# Engineering a nanobody against a PaaI family thioesterase

The target was a PaaI family thioesterase from Alloalcanivorax.

Target sequence: MGQFDRIAEMMTPPFLRLLGVETVSIESGRVVSRLPVREALHQQNGYVHAGAVGTLADHTAGAAAGTLLDDAHMPLTAEYKVNMLRPALGVALVCEATVLKAGRALTVAESEVFAEDEQGQRKLIAKATVTLAIVPVR

Starting nanobody, numbered sequentially rather than by an antibody scheme: EVQLVESGGGLVQPGGSLRLSCTASGMISRIIGTGWYRQAPGNQRELAATIFSAGGTLYADSVKGRFTISRDKNTVYLQMNSLKPEDTAVYYCHLGSLNKKYKLEEYWGQGTQVTVSS

The predicted pose of the binder on its target:
């Protein structure tokens, strides 16, 4: 498997496919993803549902952690916290996840989620800290 | 600085039991998880069991049903029943913590030998 083929596959589990998450880039310790907004992702006021924002942030951070692991190990989220900073309004959400600390048993990554408007301008709408346990692949 | 002190290792016959304990001392931020990793000769250090602060547990498939992890304040325990020669390893206590600025700290004990042999 190529260096990041495993991580690209990690970004396409059934739930991420249901949401429509796209991978933008994969680098060592850093993954960027994109979620085109469609009506099915809205909550009752027309913002992107916090669940979709949280899933995007969590999974992208897990992928970033995964880029630092061998194929015998995988990241499993132990906890994450998301701060919603602005309403999630735009044509897409873009998530930039970066590993902050890669320990032997735990990794901490940070996700920044931006809403992109029709002109391509981005605003930070959420920030997450994700703590991942490093476990053997089953 | 946090210090981890393990105890409870030793030599035991197959089918026997041991109880490991690990006590954390020092000033500890918010604990994310604590647990036990083991390393047999020639192998990498691998997860045996972890308990997270919210109470969820993870066990390696090889020990599930035989080992039980528990925590009481700053002490984590590993009850090891029905021990097999394959459980022979150095067992290391691990503690991960996260402060309010999300700085991760990981601490490891010095290890305690568990030997399962006739």
């Amino acid at each position: 498997m190529g260096q990041f083929d495993r991580i690209a596959e990690m970004m396409t589990p059934p739930f991420l496919r249901l949401l429509g998450v796209e991978t933008v880039s994969i680098e060592s310790g850093r993954v960027v993803s994109r979620l085109p907004v469609r009506e099915a992702l809205h909550q009752q006021n027309g913002y992107v549902h916090a669940g979709a924002v949280g899933t995007l942030a969590d999974h992208t951070a897990g992928a970033a952690a995964g880029t630092l692991l061998d194929d015998a190990h995988m990241p499993l989220t132990a906890e994450y916290k998301v701060n919603m900073l602005r309403p999630a309004l735009g044509v897409a959400l873009v998530c930039e996840a970066t590993v902050l600390k890669a320990g032997r048993a735990l990794t901490v990554a940070e996700s920044e989620v931006f809403a992109e408007d029709e002109q391509g301008q981005r605003k930070l709408i959420a920030k997450a800290t994700v703590t991942l346990a490093i476990v053997p692949v089953r | 600085e946090v210090q981890l002190v393990e105890s409870g290792g030793g030599l035991v016959q197959p089918g026997g039991s041991l109880r490991l304990s690990c006590t954390a001392s020092g000033m500890i931020s918010r604990i994310i998880g604590t647990g036990w990793y083991r390393q047999a000769p020639g192998n990498q250090r691998e997860l045996a069991a972890t308990i997270f602060s919210a109470g969820g547990t993870l066990y390696a498939d090889s020990v599930k049903g035989r080992f039980t992890i528990s925590r009481d304040k700053n002490t984590v325990y590993l009850q090891m029943n029905s021990l097999k020669p394959e459980d022979t390893a150095v067992y290391y206590c691990h503690l991960g913590s996260l402060n309010k600025k999300y700085k991760l700290e990981e601490y490891w004990g010095q290890g305690t030998q568990v030997t399962v042999s006739s």

Every structure and effect described here came from computational prediction of the interface, not from measurement.

## 1. Y59P

The first variant carried Y59P in the nanobody's CDR2, where the tyrosine made no consistent contact with the target. Predicted binding was greatly reduced, and the starting design was kept. The variant could not be placed reliably on the target. Proline restricts the backbone and lacks an amide hydrogen, so it may have distorted this stretch of CDR2.

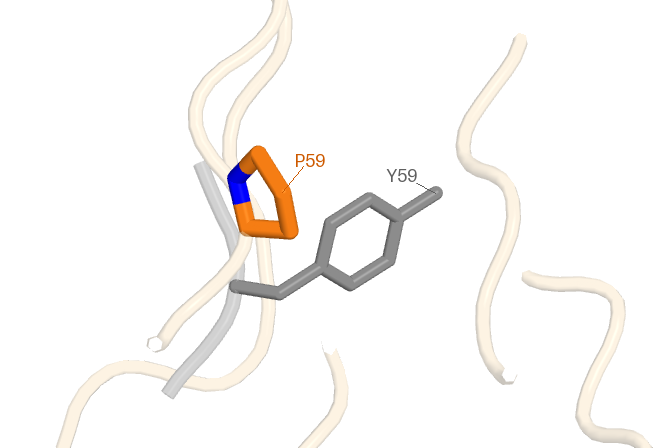
Y59P, with no target residue close enough to draw; close-ups show the old side chain in gray, the new one in orange and target residues in blue. These views use one predicted model apiece and draw its polar contacts as dashes; some don't hold up in repeat predictions, and the text doesn't count them.

## 2. Y102M

In CDR3, Y102M replaced a tyrosine that hydrogen-bonded to target K81 and lay against T129. The replacement was predicted to be neutral and was not adopted. Methionine kept the T129 contact without the hydrogen bond, suggesting that this bond contributed little.

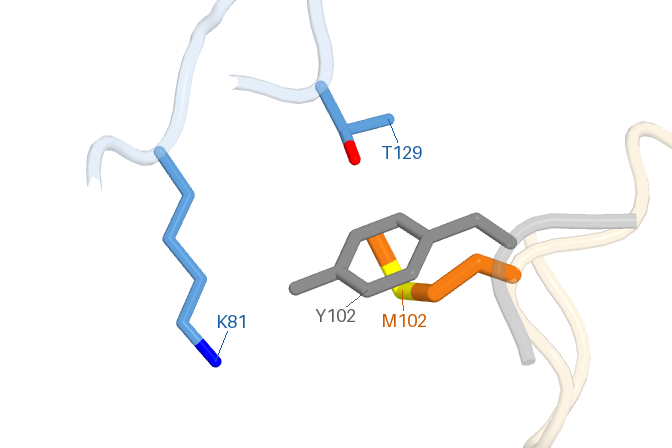
Y102M with target K81 and T129.

## 3. L104H

L104H altered a CDR3 leucine nestled against target K101, L106 and V108. The modelled interface deteriorated sharply, and no dependable binding arrangement emerged. A polar, flat imidazole was probably a poor match for a patch formed by aliphatic side chains and the hydrocarbon stem of a lysine.

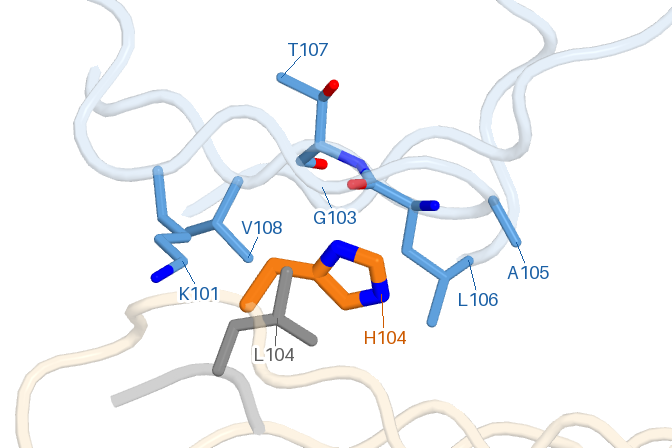
L104H superposed beside target K101, L106 and V108.

## 4. R30N and L104V

This variant combined R30N, at a CDR1 arginine that formed a salt bridge with target E79, and L104V, at the leucine touching target K101, L106 and V108. Together they were predicted to impair binding severely. The new contacts were uncertain, and this variant alone could not separate the loss of charge from the loss of hydrophobic reach.

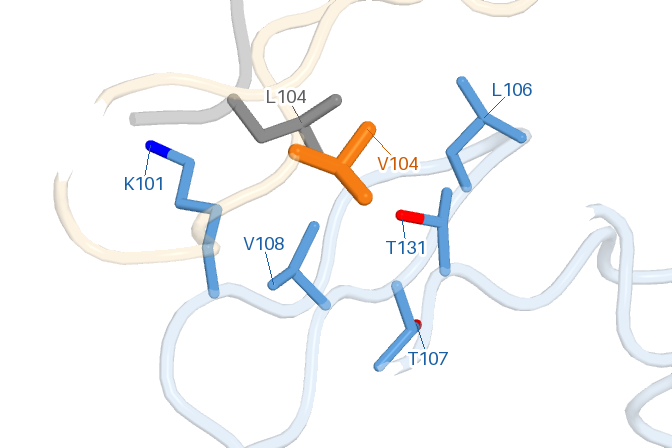
L104V superposed beside target K101, L106, V108 and T131.

## 5. R30T

R30T changed only the arginine paired with target E79. Predicted binding was reduced, and the nanobody's position became uncertain. Threonine is short and uncharged, so the likely cost was the salt bridge.

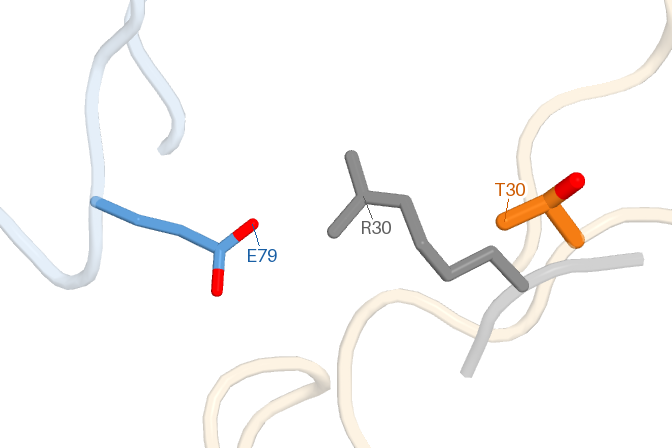
R30T with target E79.

## 6. L104V

L104V was next made alone, shortening the side chain that met target K101, L106 and V108. It was predicted to be strongly deleterious, enough to account for the outcome of variant 4 without R30N. No reliable complex was obtained. Valine is hydrophobic but branches close to the backbone, so the site appeared to need leucine's reach or shape as well as its nonpolar character.

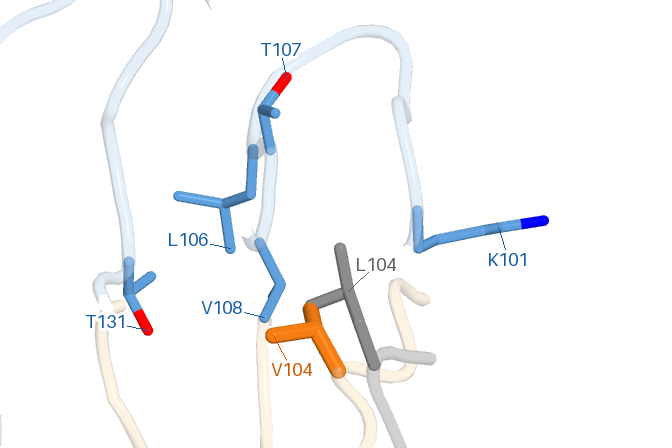
L104V with target K101, L106, T107 and V108.

## 7. I32L and L104F

I32L reshaped a CDR1 residue lying against target E79 and L106, while L104F enlarged the leucine beside target K101, L106 and V108. Predicted binding fell steeply, leaving no trustworthy contacts to inspect. Phenylalanine may have been too bulky, but I32L was never tested alone and could also have been responsible.

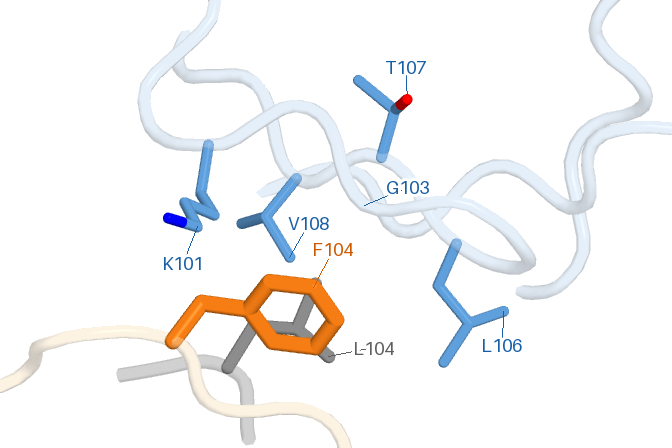
L104F with target K101, G103, L106 and V108.

## 8. E106D

E106D shortened a CDR3 glutamate that rested on target G103 and A105 and hydrogen-bonded to the backbone of R104, A105 and L106. The modelled interface deteriorated greatly, and the binding geometry was unresolved. Because aspartate keeps the charge, length probably mattered: with one methylene fewer, the carboxylate may not have reached the backbone amides of this target loop.

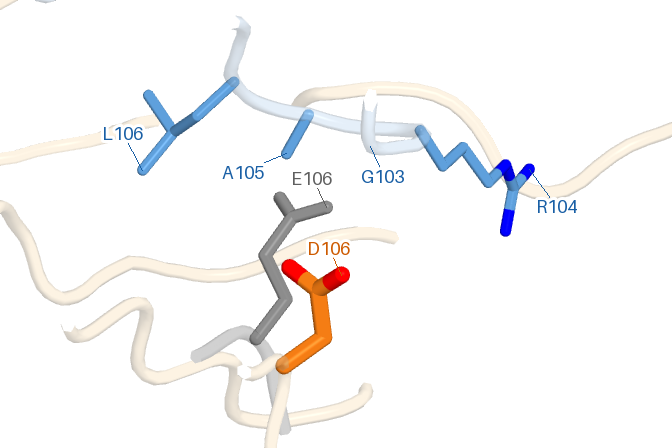
E106D with target G103, R104, A105 and L106.

## 9. S53R and E106K

S53R replaced a CDR2 serine with no regular target partner, and E106K reversed the charge of the glutamate bound to the target's R104–L106 backbone. The pair was predicted to be highly deleterious and gave no credible placement. Lysine cannot accept hydrogen bonds as a carboxylate does, a plausible explanation, although S53R may have contributed.

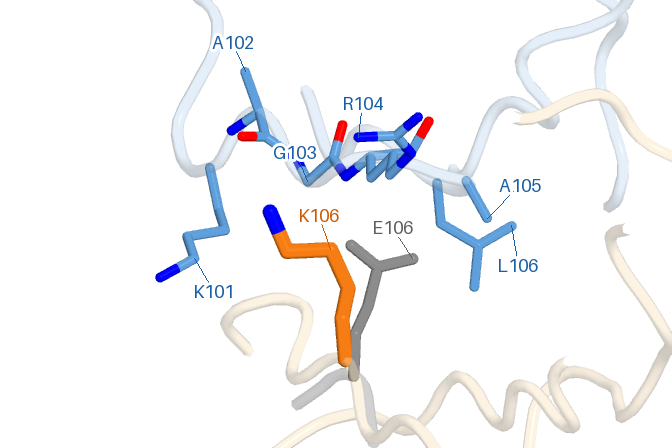
E106K superposed beside target G103, R104, A105 and L106.

## 10. I32V and L58F

With the starting sequence still the best design so far, I32V trimmed the residue touching target E79 and L106, and L58F enlarged a CDR2 leucine on target L76 and V135. Predicted binding improved, and both replacements were carried forward.

V32 kept only the E79 contact, whereas F58 extended across target L76, V135, P136 and R138. Nanobody F52 also gained contact with target L76, and nanobody Y59 formed a backbone hydrogen bond to target R138. The broad ring probably covered this largely nonpolar surface more fully, though neither replacement was tested alone.

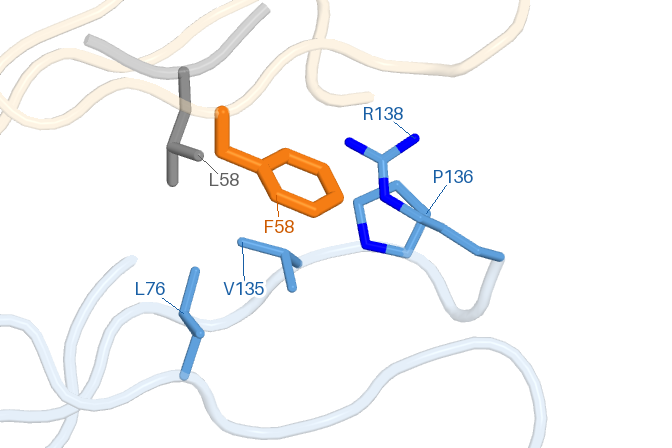
L58F with target L76, V135, P136 and R138.

## 11. F58Y

F58Y added a hydroxyl to the ring lying on target L76, V135, P136 and R138. It was predicted to impair binding relative to the best design so far, so phenylalanine stayed. Tyrosine retained the other contacts but exchanged packing against P136 for a hydrogen bond to its backbone. That bond may not have repaid the lost packing and the cost of removing water from the hydroxyl.

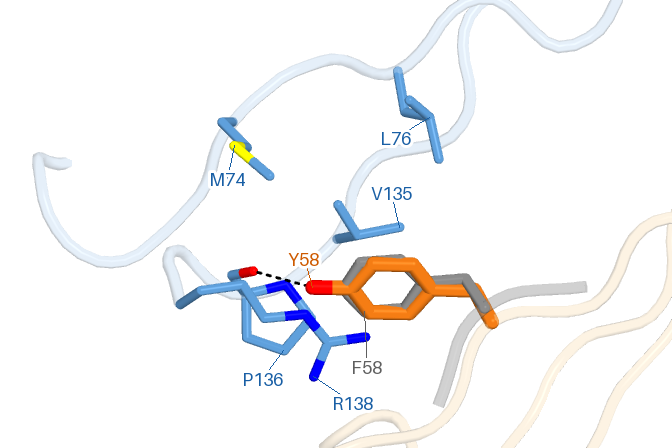
F58Y with target M74, L76, V135, P136 and R138.

## 12. V32W

V32W put tryptophan in place of the valine touching target E79. Predicted binding was much reduced, and the complex was poorly defined. Since isoleucine and valine had both been accommodated, the indole probably exceeded the available space.

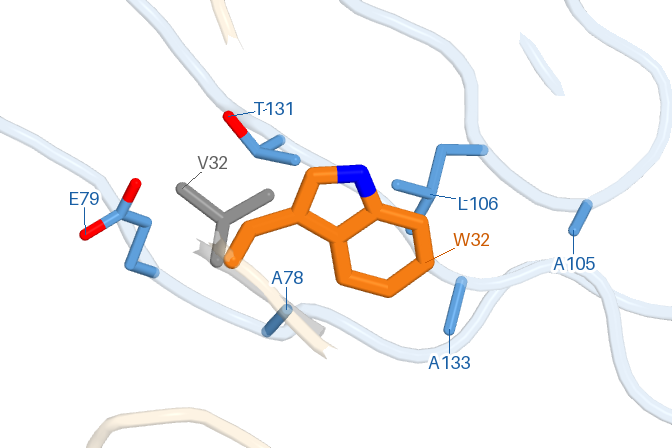
V32W superposed beside target A78, E79, L106 and T131.

## 13. R30M

R30M exchanged the arginine bridging to target E79 for a long, neutral side chain. The modelled interface deteriorated severely, with no convincing placement of the nanobody. Together with R30T, this suggested that length could not substitute for positive charge. The contacts did not explain why methionine cost more than threonine had in the earlier background.

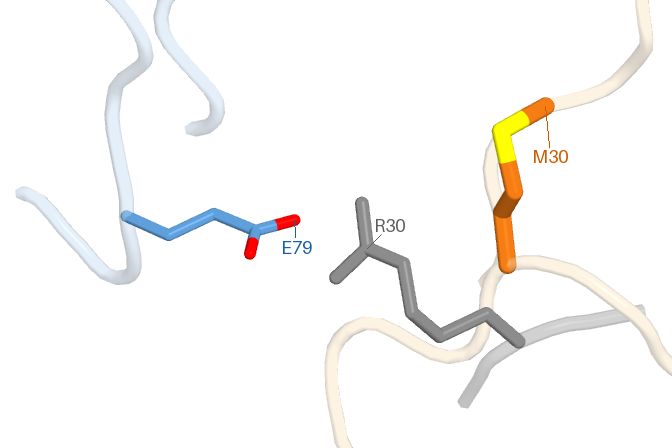
R30M superposed beside target E79.

## 14. F58L and G96K

F58L restored leucine at the position covering target L76, V135, P136 and R138, while G96K replaced a CDR3 glycine that only grazed target L106. The combination was predicted to be strongly deleterious.

The nanobody adopted a different position, with L58 against target R38, and K96 forming a salt bridge to target E22 near the like-charged R34. Leucine at position 58 had been compatible with the original site, so crowding by lysine was the likelier, though unproven, cause of the move.

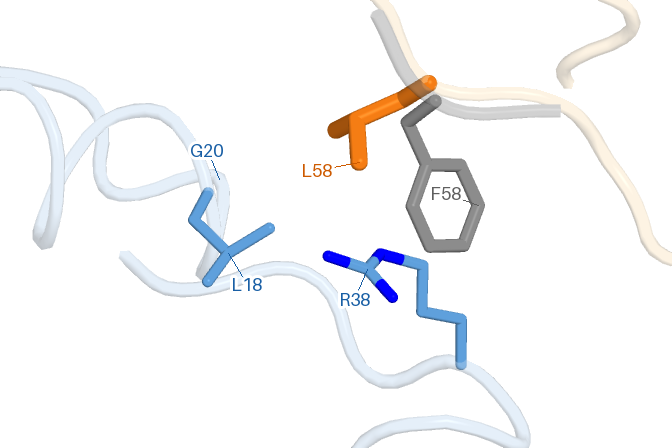
F58L in a superposition with target L18, G20 and R38.

## 15. L98E

L98E introduced an acid at a CDR3 leucine in marginal contact with target E79, V108 and T131. Predicted binding was reduced, and leucine was retained. E98 sat near target E79, while nanobody V32 gained contact with target T131 and nanobody Y102 lost its hydrogen bond to target K81. That bond had seemed dispensable in variant 2, making repulsion between the carboxylates the more likely cause.

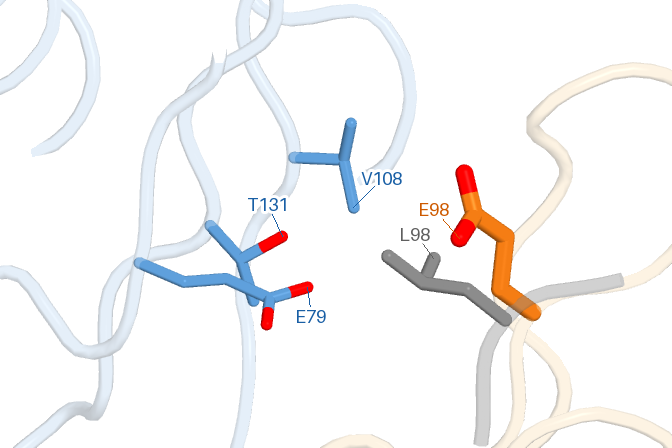
L98E with target E79, V108 and T131.

## 16. A54G

A54G removed the methyl group from a CDR2 alanine that had no persistent target contact. The replacement was predicted to be beneficial and joined I32V and L58F in the best design so far. Glycine had no persistent contact either, although nanobody V32 now touched target T131. Greater backbone freedom may have let the loop settle, but the contacts offered no direct explanation.

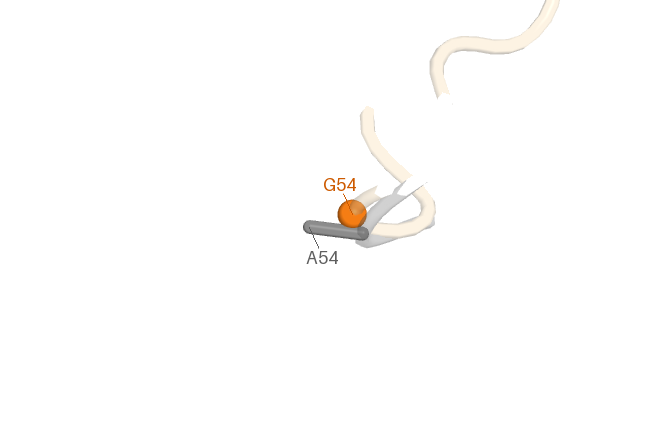
A54G, with no target residue close enough to draw.

## 17. G33A

G33A added a methyl group to a CDR1 glycine that lacked a stable target contact. The modelled interface improved, and the replacement was kept. A33 lay against target L106, and nanobody E106 regained the contact with target A105 seen at the start. The methyl probably filled a small hydrophobic gap and may also have steadied the backbone.

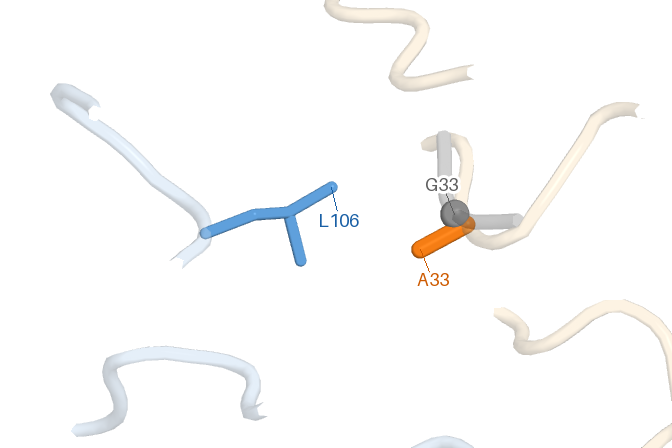
G33A with target L106.

## The resulting design and the target's preferences

The best design overall carried I32V, G33A, A54G and L58F. Its predicted binding was greatly improved over the start, and its interface was modelled with confidence.

Final sequence: EVQLVESGGGLVQPGGSLRLSCTASGMISRIVATGWYRQAPGNQRELAATIFSGGGTFYADSVKGRFTISRDKNTVYLQMNSLKPEDTAVYYCHLGSLNKKYKLEEYWGQGTQVTVSS

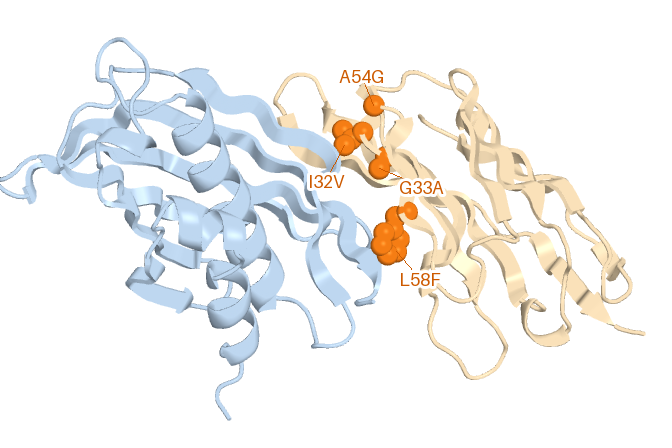
The final complex, with the target in pale blue, the nanobody in pale orange and side chains that differ from the start as orange spheres.

The predictions favored a binder that covered nonpolar patches on the target's strands and anchored itself with well-placed polar groups. Arginine at nanobody position 30 paired with target E79, glutamate at 106 reached the target's R104–L106 backbone, and leucine at 104 fitted against target K101, L106 and V108. Every variant that altered one of these positions reduced predicted binding, whereas position 102 tolerated methionine.

Around these anchors, the favored combination was phenylalanine at 58 over target L76, V135 and P136, a compact valine at 32, alanine at 33 against target L106, and glycine at 54. Nanobody Y37, L47, F52, H94 and W108 supplied further packing, and D61 formed a salt bridge with target R138, but their importance was untested.

The predictions argued against removing the charge at 30, shortening 104 or 106, or putting histidine at 104. They also disfavored a very bulky residue at 32, a ring hydroxyl at 58, proline at 59 and an acid at 98 beside target E79.